The target is the protein component of bacterial ribonuclease P.

Target sequence: MLPTENRLAKVRDFTLVMTHGIWINGQNITIKVLDLVKNKSYFPKKENTEIFAKQLKIAFTVGLKVSKSAVVRNRIKRQMREVIRLLLKNKRIPSGYFILFVARPSVVGADYAAIQHEVENLLKRAKLLS

Starting binder sequence: QEEEFTPEEKMELMMEALIAFIEEILAEMEDEEGEDEEERAEMIEEIIELARKFMQIIERMMNS

Predicted starting complex, target first:
């Protein structure tokens, strides 16, 4: 599990990413990235703008089109989460973003090393990996 | 920016992400203790509202 502060779990926050984020496409994984600093105009009015803009929240979605097997979907989700957990532990991802990882159906054929490489490559292309 | 998706590709990705997010919420509701009927009803209401909001977003994309 990611640290609680890094979990994108609120419907409100998911809506912000889906409405205003930018898609970055990979072969087996796609991400949607919302730069919080650039999108301050969309912040909830109750939130302190400075504090809200410093958040880093990440979600992982693996849909039924990938596999009807919950075991398979959960394995893929855990693999993506583990890559991110290690990057967060090592301070390799900057704050100020909401990020949604979306598995594509082709991910079923990928092993952990392929998933790791693609997650890191997507983050690098988004300029989110140090 | 890396590359642009077609409108159809963007719509498909948004649908996949929405469905998977809803499935995650539903999976959390399948906790073996179902003690909070009111909490379950509230989560169902949130899912319905999210779906309505996404339908509005899709309609704007189709009409823009």
């Amino acid at each position: 599990m990611l640290p609680t502060e890094n979990r994108l779990a609120k419907v409100r926050d998911f809506t912000l990413v889906m409405t205003h984020g930018i898609w970055i496409n990979g072969q087996n994984i796609t991400i949607k990235v919302l730069d919080l600093v650039k999108n301050k105009s969309y912040f909830p009015k109750k939130e302190n703008t400075e504090i809200f803009a410093k958040q880093l929240k990440i979600a992982f979605t693996v849909g039924l089109k990938v596999s009807k097997s919950a075991v398979v979907r959960n394995r893929i989700k855990r693999q993506m989460r583990e890559v991110i957990r290690l990057l967060l532990k090592n301070k390799r991802i900057p704050s100020g973003y909401f990020i949604l990882f979306v598995a594509r159906p082709s991910v079923v054929g990928a092993d952990y090393a392929a998933i790791q490489h693609e997650v890191e490559n997507l983050l690098k292309r988004a300029k989110l990996l140090s | 920016q890396e590359e642009e998706f077609t409108p159809e590709e963007k719509m498909e990705l948004m649908m996949e992400a929405l469905i998977a997010f809803i499935e995650e919420i539903l999976a959390e509701m399948e906790d073996e203790e179902g003690e909070d009927e009111e909490e379950r009803a509230e989560m169902i209401e949130e899912i319905i509202e999210l779906a309505r909001k996404f339908m509005q977003i899709i309609e704007r994309m189709m009409n823009s």

All structures and changes in binding described here are computed rather than measured.

Mutating the binder's alanine 17 to leucine, glutamate 24 to methionine, phenylalanine 54 to tyrosine and isoleucine 57 to lysine is likely detrimental to binding. Neither this design nor the starting one docks reliably, so contacts offer no explanation. The starting design remains the parent sequence, the best so far.

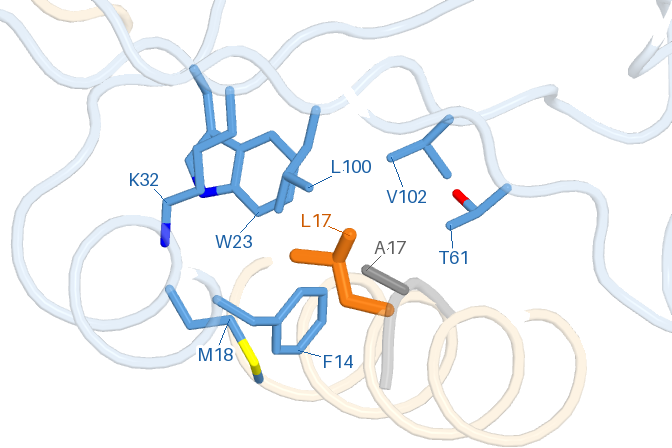
Alanine 17 to leucine near target Met18, Thr61 and Val102, with the old side chain gray, the new orange and target residues blue. Each close-up shows one of several predicted models, with close polar atoms joined by dashes; the description keeps to bonds found in a majority of the models.

One would expect the phenylalanine 5 to leucine variant to bind more tightly than the parent sequence. A credible pose emerges, with Leu5, in the binder's N-terminal loop, against target strand residues Trp23 and Asn25. The smaller aliphatic side chain may fit better there, and it is kept.

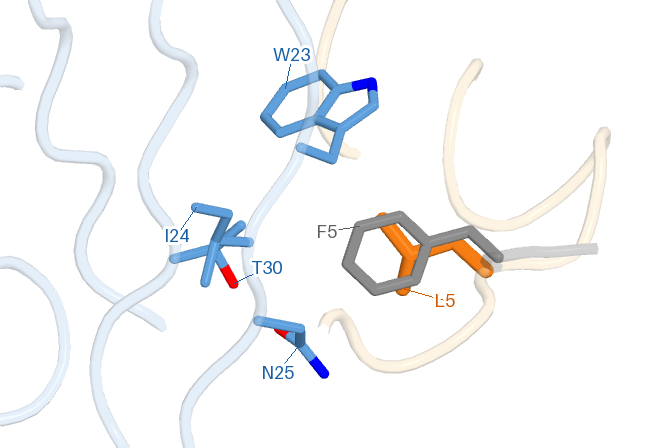
Phenylalanine 5 to leucine near target Trp23 and Asn25.

Changing glutamine 1 to histidine leaves the binder's predicted hold about as it was. The terminal glutamine only grazes target Arg125, and histidine finds no steady partner, so little seems at stake. The parent sequence stands.

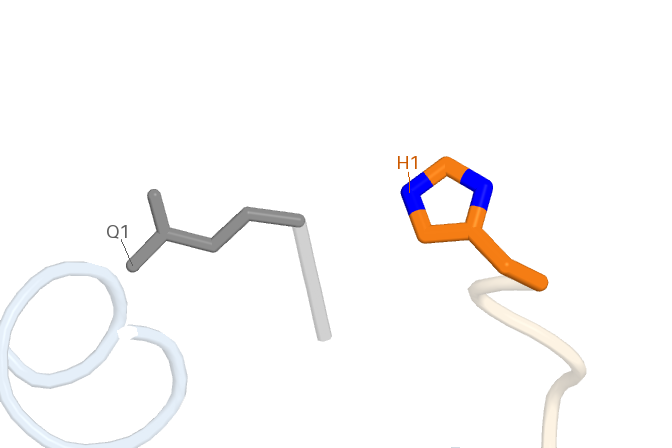
Glutamine 1 to histidine, with no target residue close enough to draw.

Together, leucine 13 to methionine, isoleucine 25 to glycine and phenylalanine 54 to proline are likely detrimental, and no reliable pose remains. In the parent sequence, which is retained, Leu13 meets target Trp23 and Thr30, Ile25 brushes Val11, and Phe54 rests on Met18. Glycine and proline may destabilize the binder's first and second helices, respectively.

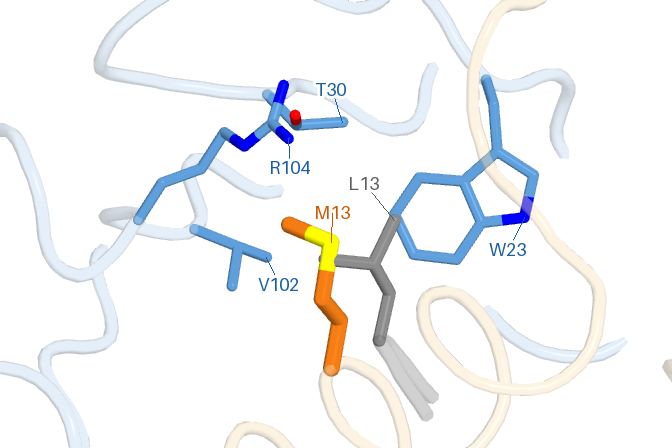
Leucine 13 to methionine near target Trp23, Thr30 and Val102.

With glutamate 2 to proline, glutamate 3 to glycine and glutamate 24 to aspartate, one would expect tighter binding. Loop position 2 moves from target Trp23 to Asn25, Gly26 and Gln27, while Gly3 turns a glancing contact with Asn25 into a backbone hydrogen bond. Asp24 preserves the salt bridge to target Lys77. The loop may now lie more comfortably, and all three mutations carry forward.

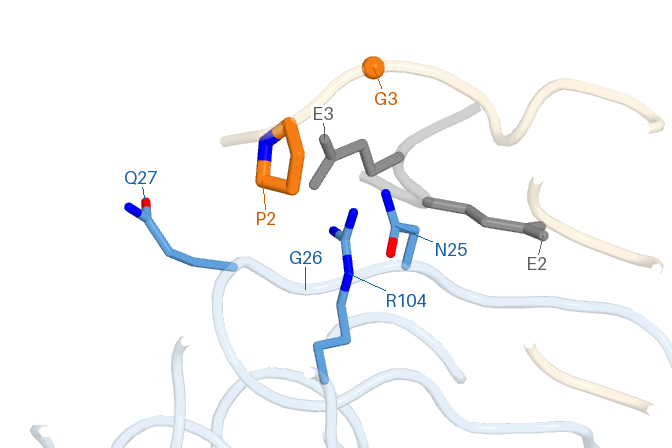
Glutamate 2 to proline and glutamate 3 to glycine near target Asn25, Gly26 and Gln27.

Changing lysine 10 to asparagine, leucine 18 to tryptophan and leucine 50 to phenylalanine loosens the modelled hold. Asn10 largely loses lysine's packing on target Trp23, Trp18 leans harder on Phe14, and position 50 shifts from Val11 and Phe14 to Thr15 and Met18. Binder Leu5, Ala17 and Phe54 also lose contacts, suggesting that the bulkier rings displace the binder. Despite a new salt bridge from Glu16 to target Lys65, the design is dropped.

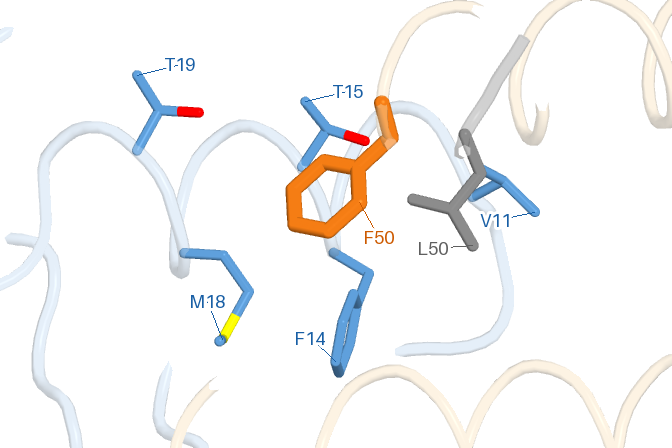
Leucine 50 to phenylalanine near target Val11, Phe14, Thr15 and Met18.

Combining leucine 5 to phenylalanine, methionine 14 to leucine and glutamate 46 to lysine is likely very detrimental. The pose becomes uncertain, where previously Leu5 met target Trp23 and Asn25, Met14 met Met18 and Trp23, and Glu46 met Val11. Reversing the earlier gain at position 5 plausibly contributes, and the parent sequence stays.

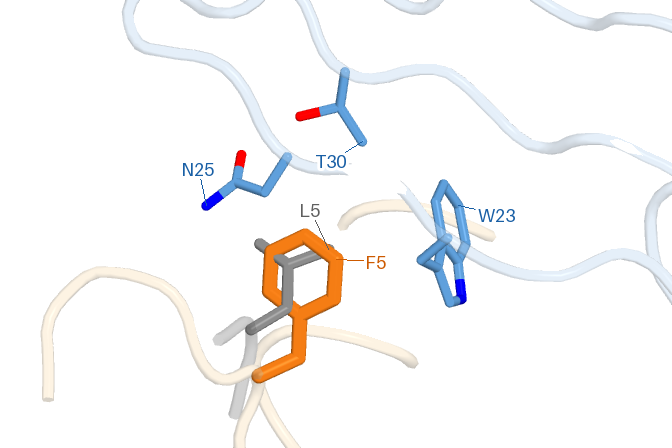
Leucine 5 to phenylalanine near target Trp23 and Asn25.

A design with glutamine 1 to histidine, glutamate 16 to alanine, alanine 20 to serine and isoleucine 57 to methionine is expected to bind more tightly. Ser20, in the first helix, still rests on target Thr61 but adds hydrogen bonds to Lys77 and the Val62 backbone. These may outweigh losses elsewhere: positions 1 and 16 surrender hydrogen bonds to target Arg125 and the Leu64 backbone, and Met57 only skims Thr19. This becomes the parent sequence.

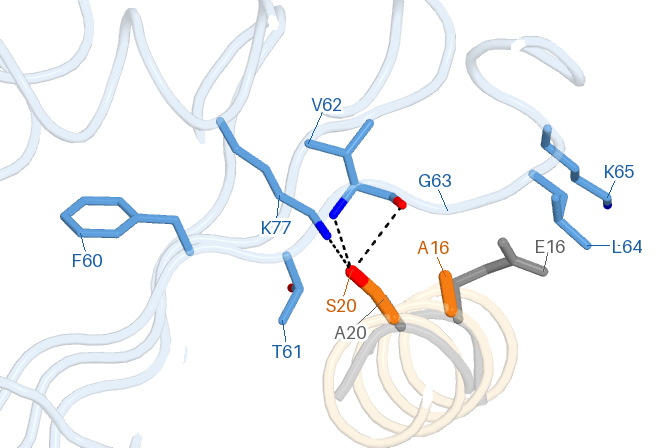
Alanine 20 to serine and glutamate 16 to alanine near target Thr61, Val62, Leu64 and Lys77.

Changing lysine 10 to methionine, leucine 13 to serine and leucine 50 to glutamate leaves the predicted hold much looser. Met10 stays on target Trp23, but Ser13 abandons Trp23 and Thr30 and hardly reaches Val102. Glu50 trades target Phe14 and Thr15 for Arg12, and binder Glu9 loses its salt bridge to Arg104. Lost hydrophobic packing is a plausible cause, and nothing is kept.

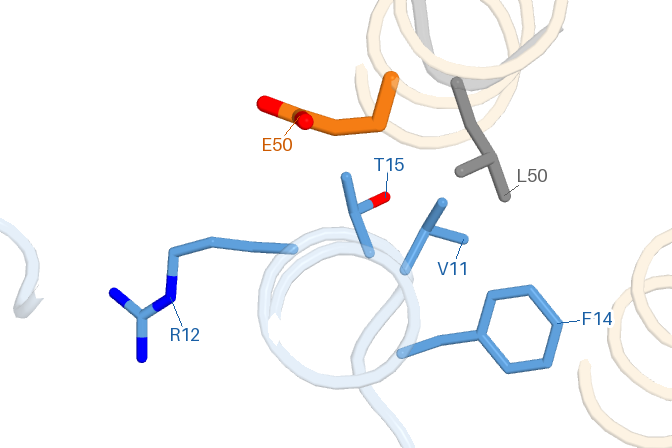
Leucine 50 to glutamate near target Val11, Arg12, Phe14 and Thr15.

Lysine 10 to isoleucine, leucine 18 to histidine and phenylalanine 21 to tyrosine are likely very detrimental together, leaving no dependable pose. In the retained parent sequence, Lys10 lies on target Trp23, Leu18 grazes Phe14, and Phe21 nestles among Leu8, Ala9, Val11 and Phe14. That largely nonpolar patch may tolerate a hydroxyl or imidazole poorly.

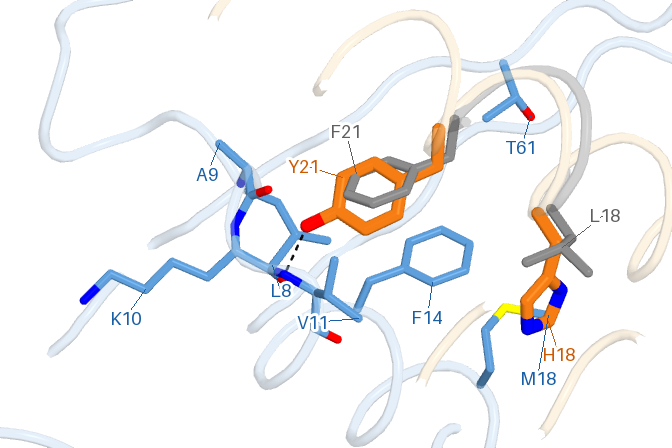
Phenylalanine 21 to tyrosine and leucine 18 to histidine near target Leu8, Val11 and Phe14.

One would expect the design with lysine 10 to isoleucine, isoleucine 25 to valine and phenylalanine 54 to leucine to bind more tightly. Ile10 keeps target Trp23, Val25 lightly touches Ala9 as well as Val11, and Leu54 keeps Met18, while binder Lys53 gains Thr19. These modest shifts do not clearly explain the gain, but Ile10 is evidently tolerated here. All three mutations are adopted.

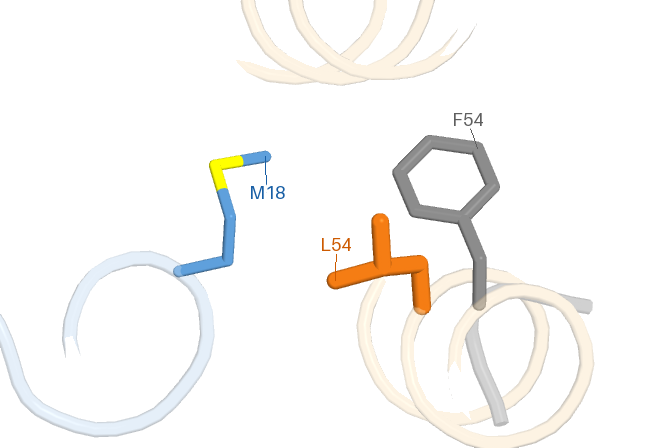
Phenylalanine 54 to leucine near target Met18.

Changing alanine 16 to arginine, alanine 17 to leucine and leucine 50 to lysine greatly loosens the predicted hold and leaves the pose unresolved. Ala16 had only brushed target Gly63, but Ala17 sat against Met18, Thr61 and Val102, perhaps without room for leucine. Lys50 would bring charge to target Val11, Phe14 and Thr15. The design is discarded.

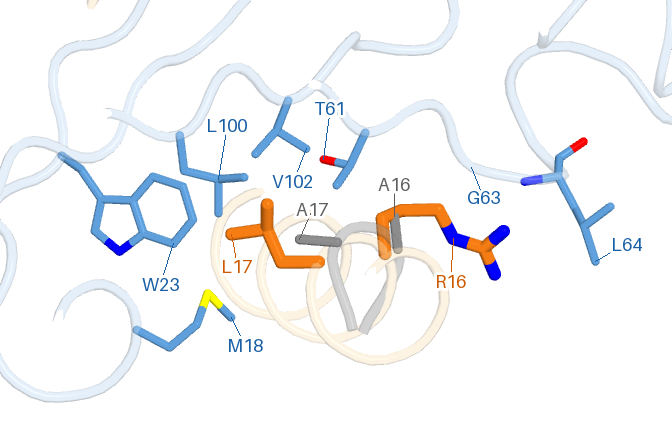
Alanine 17 to leucine and alanine 16 to arginine near target Met18, Thr61, Gly63 and Val102.

Mutating glutamate 9 to proline, aspartate 24 to arginine and leucine 54 to arginine is likely very detrimental, with no trustworthy pose. It removes the acids that pair with target Arg104 and Lys77, and the leucine resting on Met18. The basic target may also repel the new arginines. The parent sequence is unchanged.

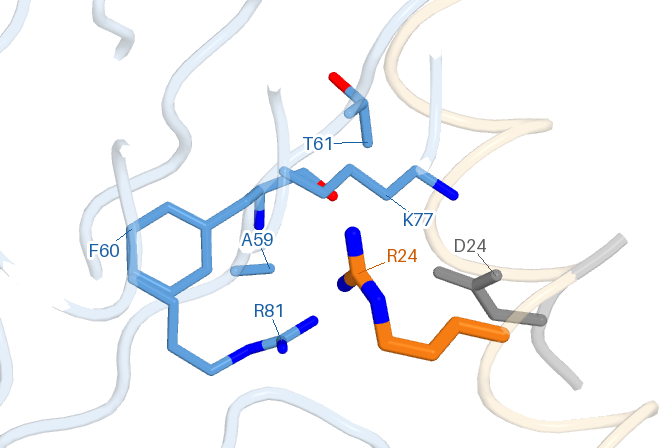
Aspartate 24 to arginine near target Lys77 and Arg81.

With leucine 18 to phenylalanine, isoleucine 19 to alanine and methionine 55 to alanine, one would expect tighter binding. Phe18, like leucine, merely skims target Phe14, and positions 19 and 55 lack steady contacts before and after. Binder Phe21 and Val25 gain packing on target Lys10 and Val11, respectively, so the benefit may be indirect, through resettling of the helices. This becomes the parent sequence.

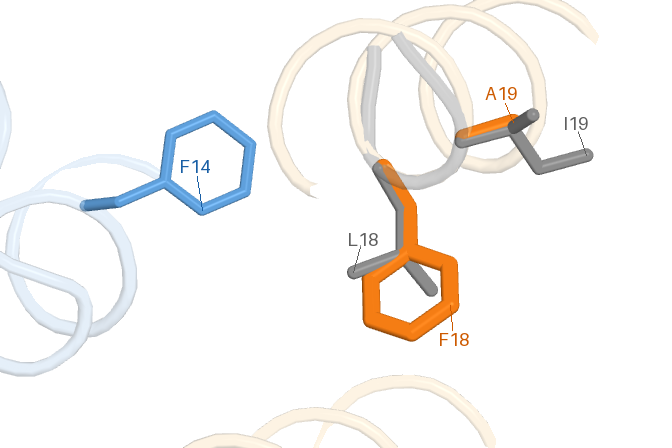
Leucine 18 to phenylalanine and isoleucine 19 to alanine, with target Phe14.

Changing alanine 27 to glycine, aspartate 31 to arginine and glutamate 45 to arginine leaves the modelled hold about the same. None of these helical positions steadily touches the target in either design, which probably explains why even charge reversals matter little. They are not carried forward.

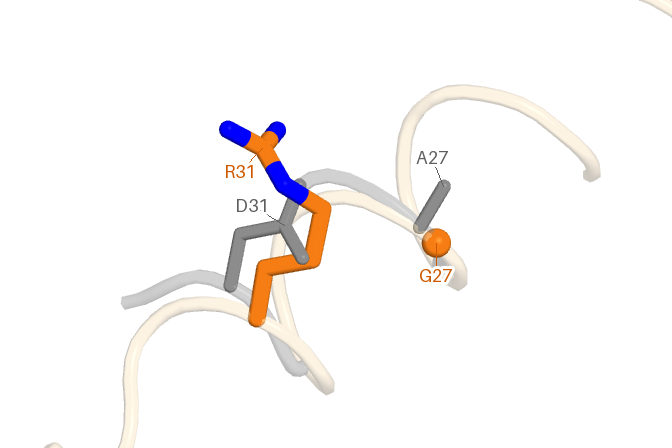
Alanine 27 to glycine and aspartate 31 to arginine, with no target residue close enough to draw.

Proline 2 to asparagine, serine 20 to tyrosine and glutamate 46 to glutamine are together likely very detrimental. Asn2 releases target Asn25 and Gly26, while Gln46 stays on Val11. Tyr20 reaches target Gly63 and Leu64 but exchanges serine's hydrogen bonds for one to the Leu64 backbone. Its bulk may lift the helix, since binder Ala17 loses Thr61 and Val102, and Glu23 loses its salt bridge to Arg73. The parent sequence stands.

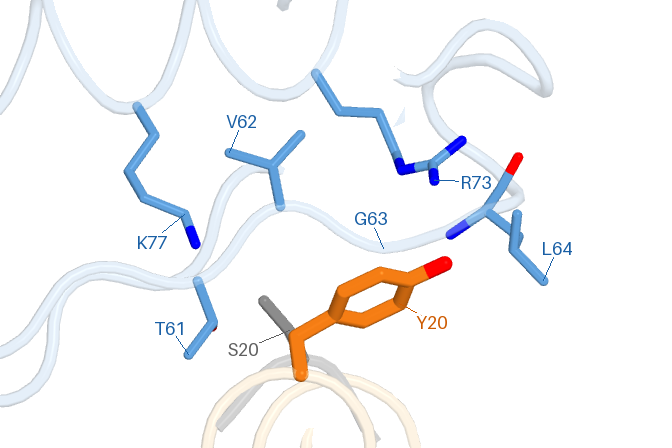
Serine 20 to tyrosine near target Thr61, Val62, Leu64 and Lys77.

One would expect the design with leucine 13 to glutamine, methionine 14 to leucine and aspartate 24 to glutamate to bind far more weakly. All three keep their partners, and Gln13 even adds a hydrogen bond to target Thr30. However, binder Pro2, Ala17 and Ser20 lose contacts with Gly26, Val102 and Lys77, respectively. Burying an amide beside target Trp23 and Val102 may be costly, though the contacts explain the drop only partly. The design is dropped.

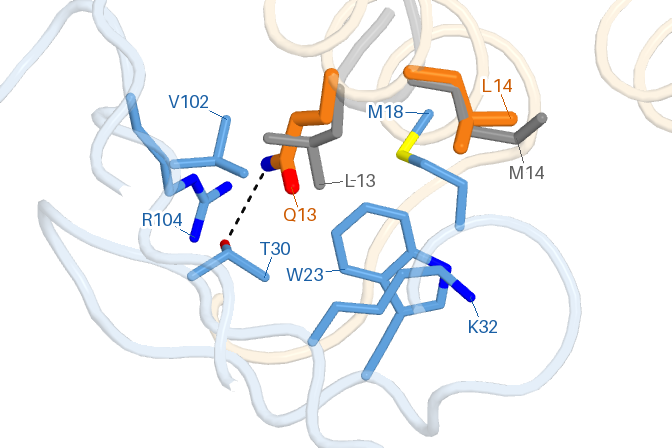
Leucine 13 to glutamine and methionine 14 to leucine near target Met18, Trp23, Thr30 and Val102.

Changing glutamate 9, leucine 13 and leucine 50 each to phenylalanine leaves the predicted hold much looser and the pose uncertain. The salt bridge to target Arg104 is forfeited, and the rings may overfill the leucine sites at Trp23 and Phe14. None of these mutations is retained.

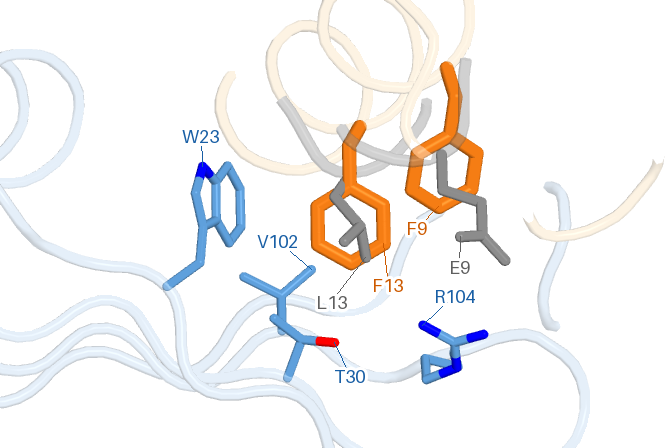
Leucine 13 and glutamate 9 to phenylalanine near target Trp23, Val102 and Arg104.

Combining histidine 1 to asparagine, serine 20 to histidine, lysine 53 to glutamine and methionine 57 to glutamine is likely very detrimental. Asn1 loses faint contacts, and both glutamines give up firm packing on target Thr19, although Gln57 hydrogen-bonds to the Met18 backbone. His20 keeps the bond to target Val62 but not to Lys77. Binder Ala17, Phe21 and Glu23 lose Val102, Leu8 and Arg73, respectively, again suggesting crowding at position 20. The parent sequence stays.

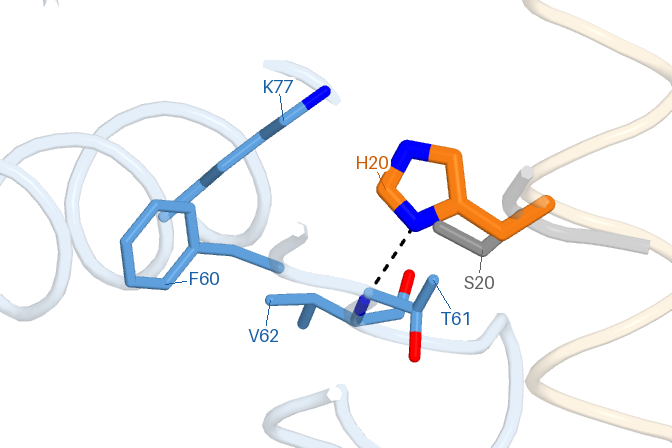
Serine 20 to histidine near target Thr61, Val62 and Lys77.

The best design overall is the one that introduced Phe18, Ala19 and Ala55. It has a confidently modelled interface and is predicted to bind far better than the starting design.

Final binder sequence: HPGELTPEEIMELMMAAFASFIEDVLAEMEDEEGEDEEERAEMIEEIIELARKLAQMIERMMNS

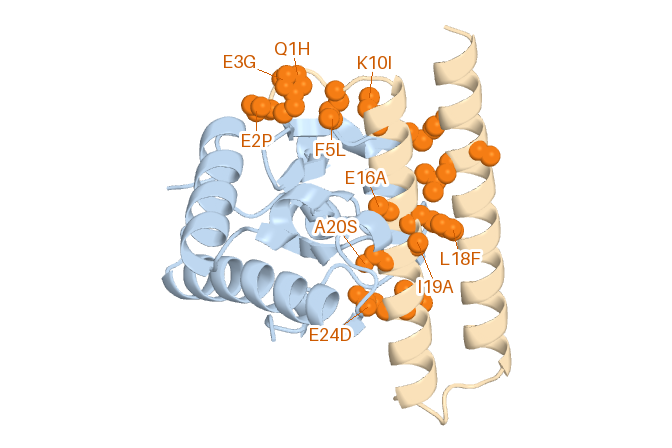
The final complex, with the target pale blue, the binder pale orange and side chains that differ from the start as orange spheres.

The predictions favor a binder that covers two largely nonpolar target patches with well-fitting side chains. Binder Leu5, Ile10, Leu13 and Met14 surround target Trp23, while Phe21 and Leu50, supported by Val25 and Ile47, cover Val11 and Phe14. Between these patches, Leu54 rests on target Met18. Small residues are favored against target Thr61: alanine at binder position 17, and serine at 20, where it hydrogen-bonds to Val62 and Lys77. Binder Pro2 and Gly3 offer backbone hydrogen bonds to target Asn25, and the acids at 9, 12, 23 and 24 pair with target Arg104, Lys65, Arg73 and Lys77, respectively.

The predictions disfavor phenylalanine at binder position 5, bulk at 17 or 20, polar or aromatic replacements for Leu13 and Leu50, and loss of the acids at 9 and 24. Only the preference at position 5 was isolated by a single mutation; the others are inferred from designs carrying several at once.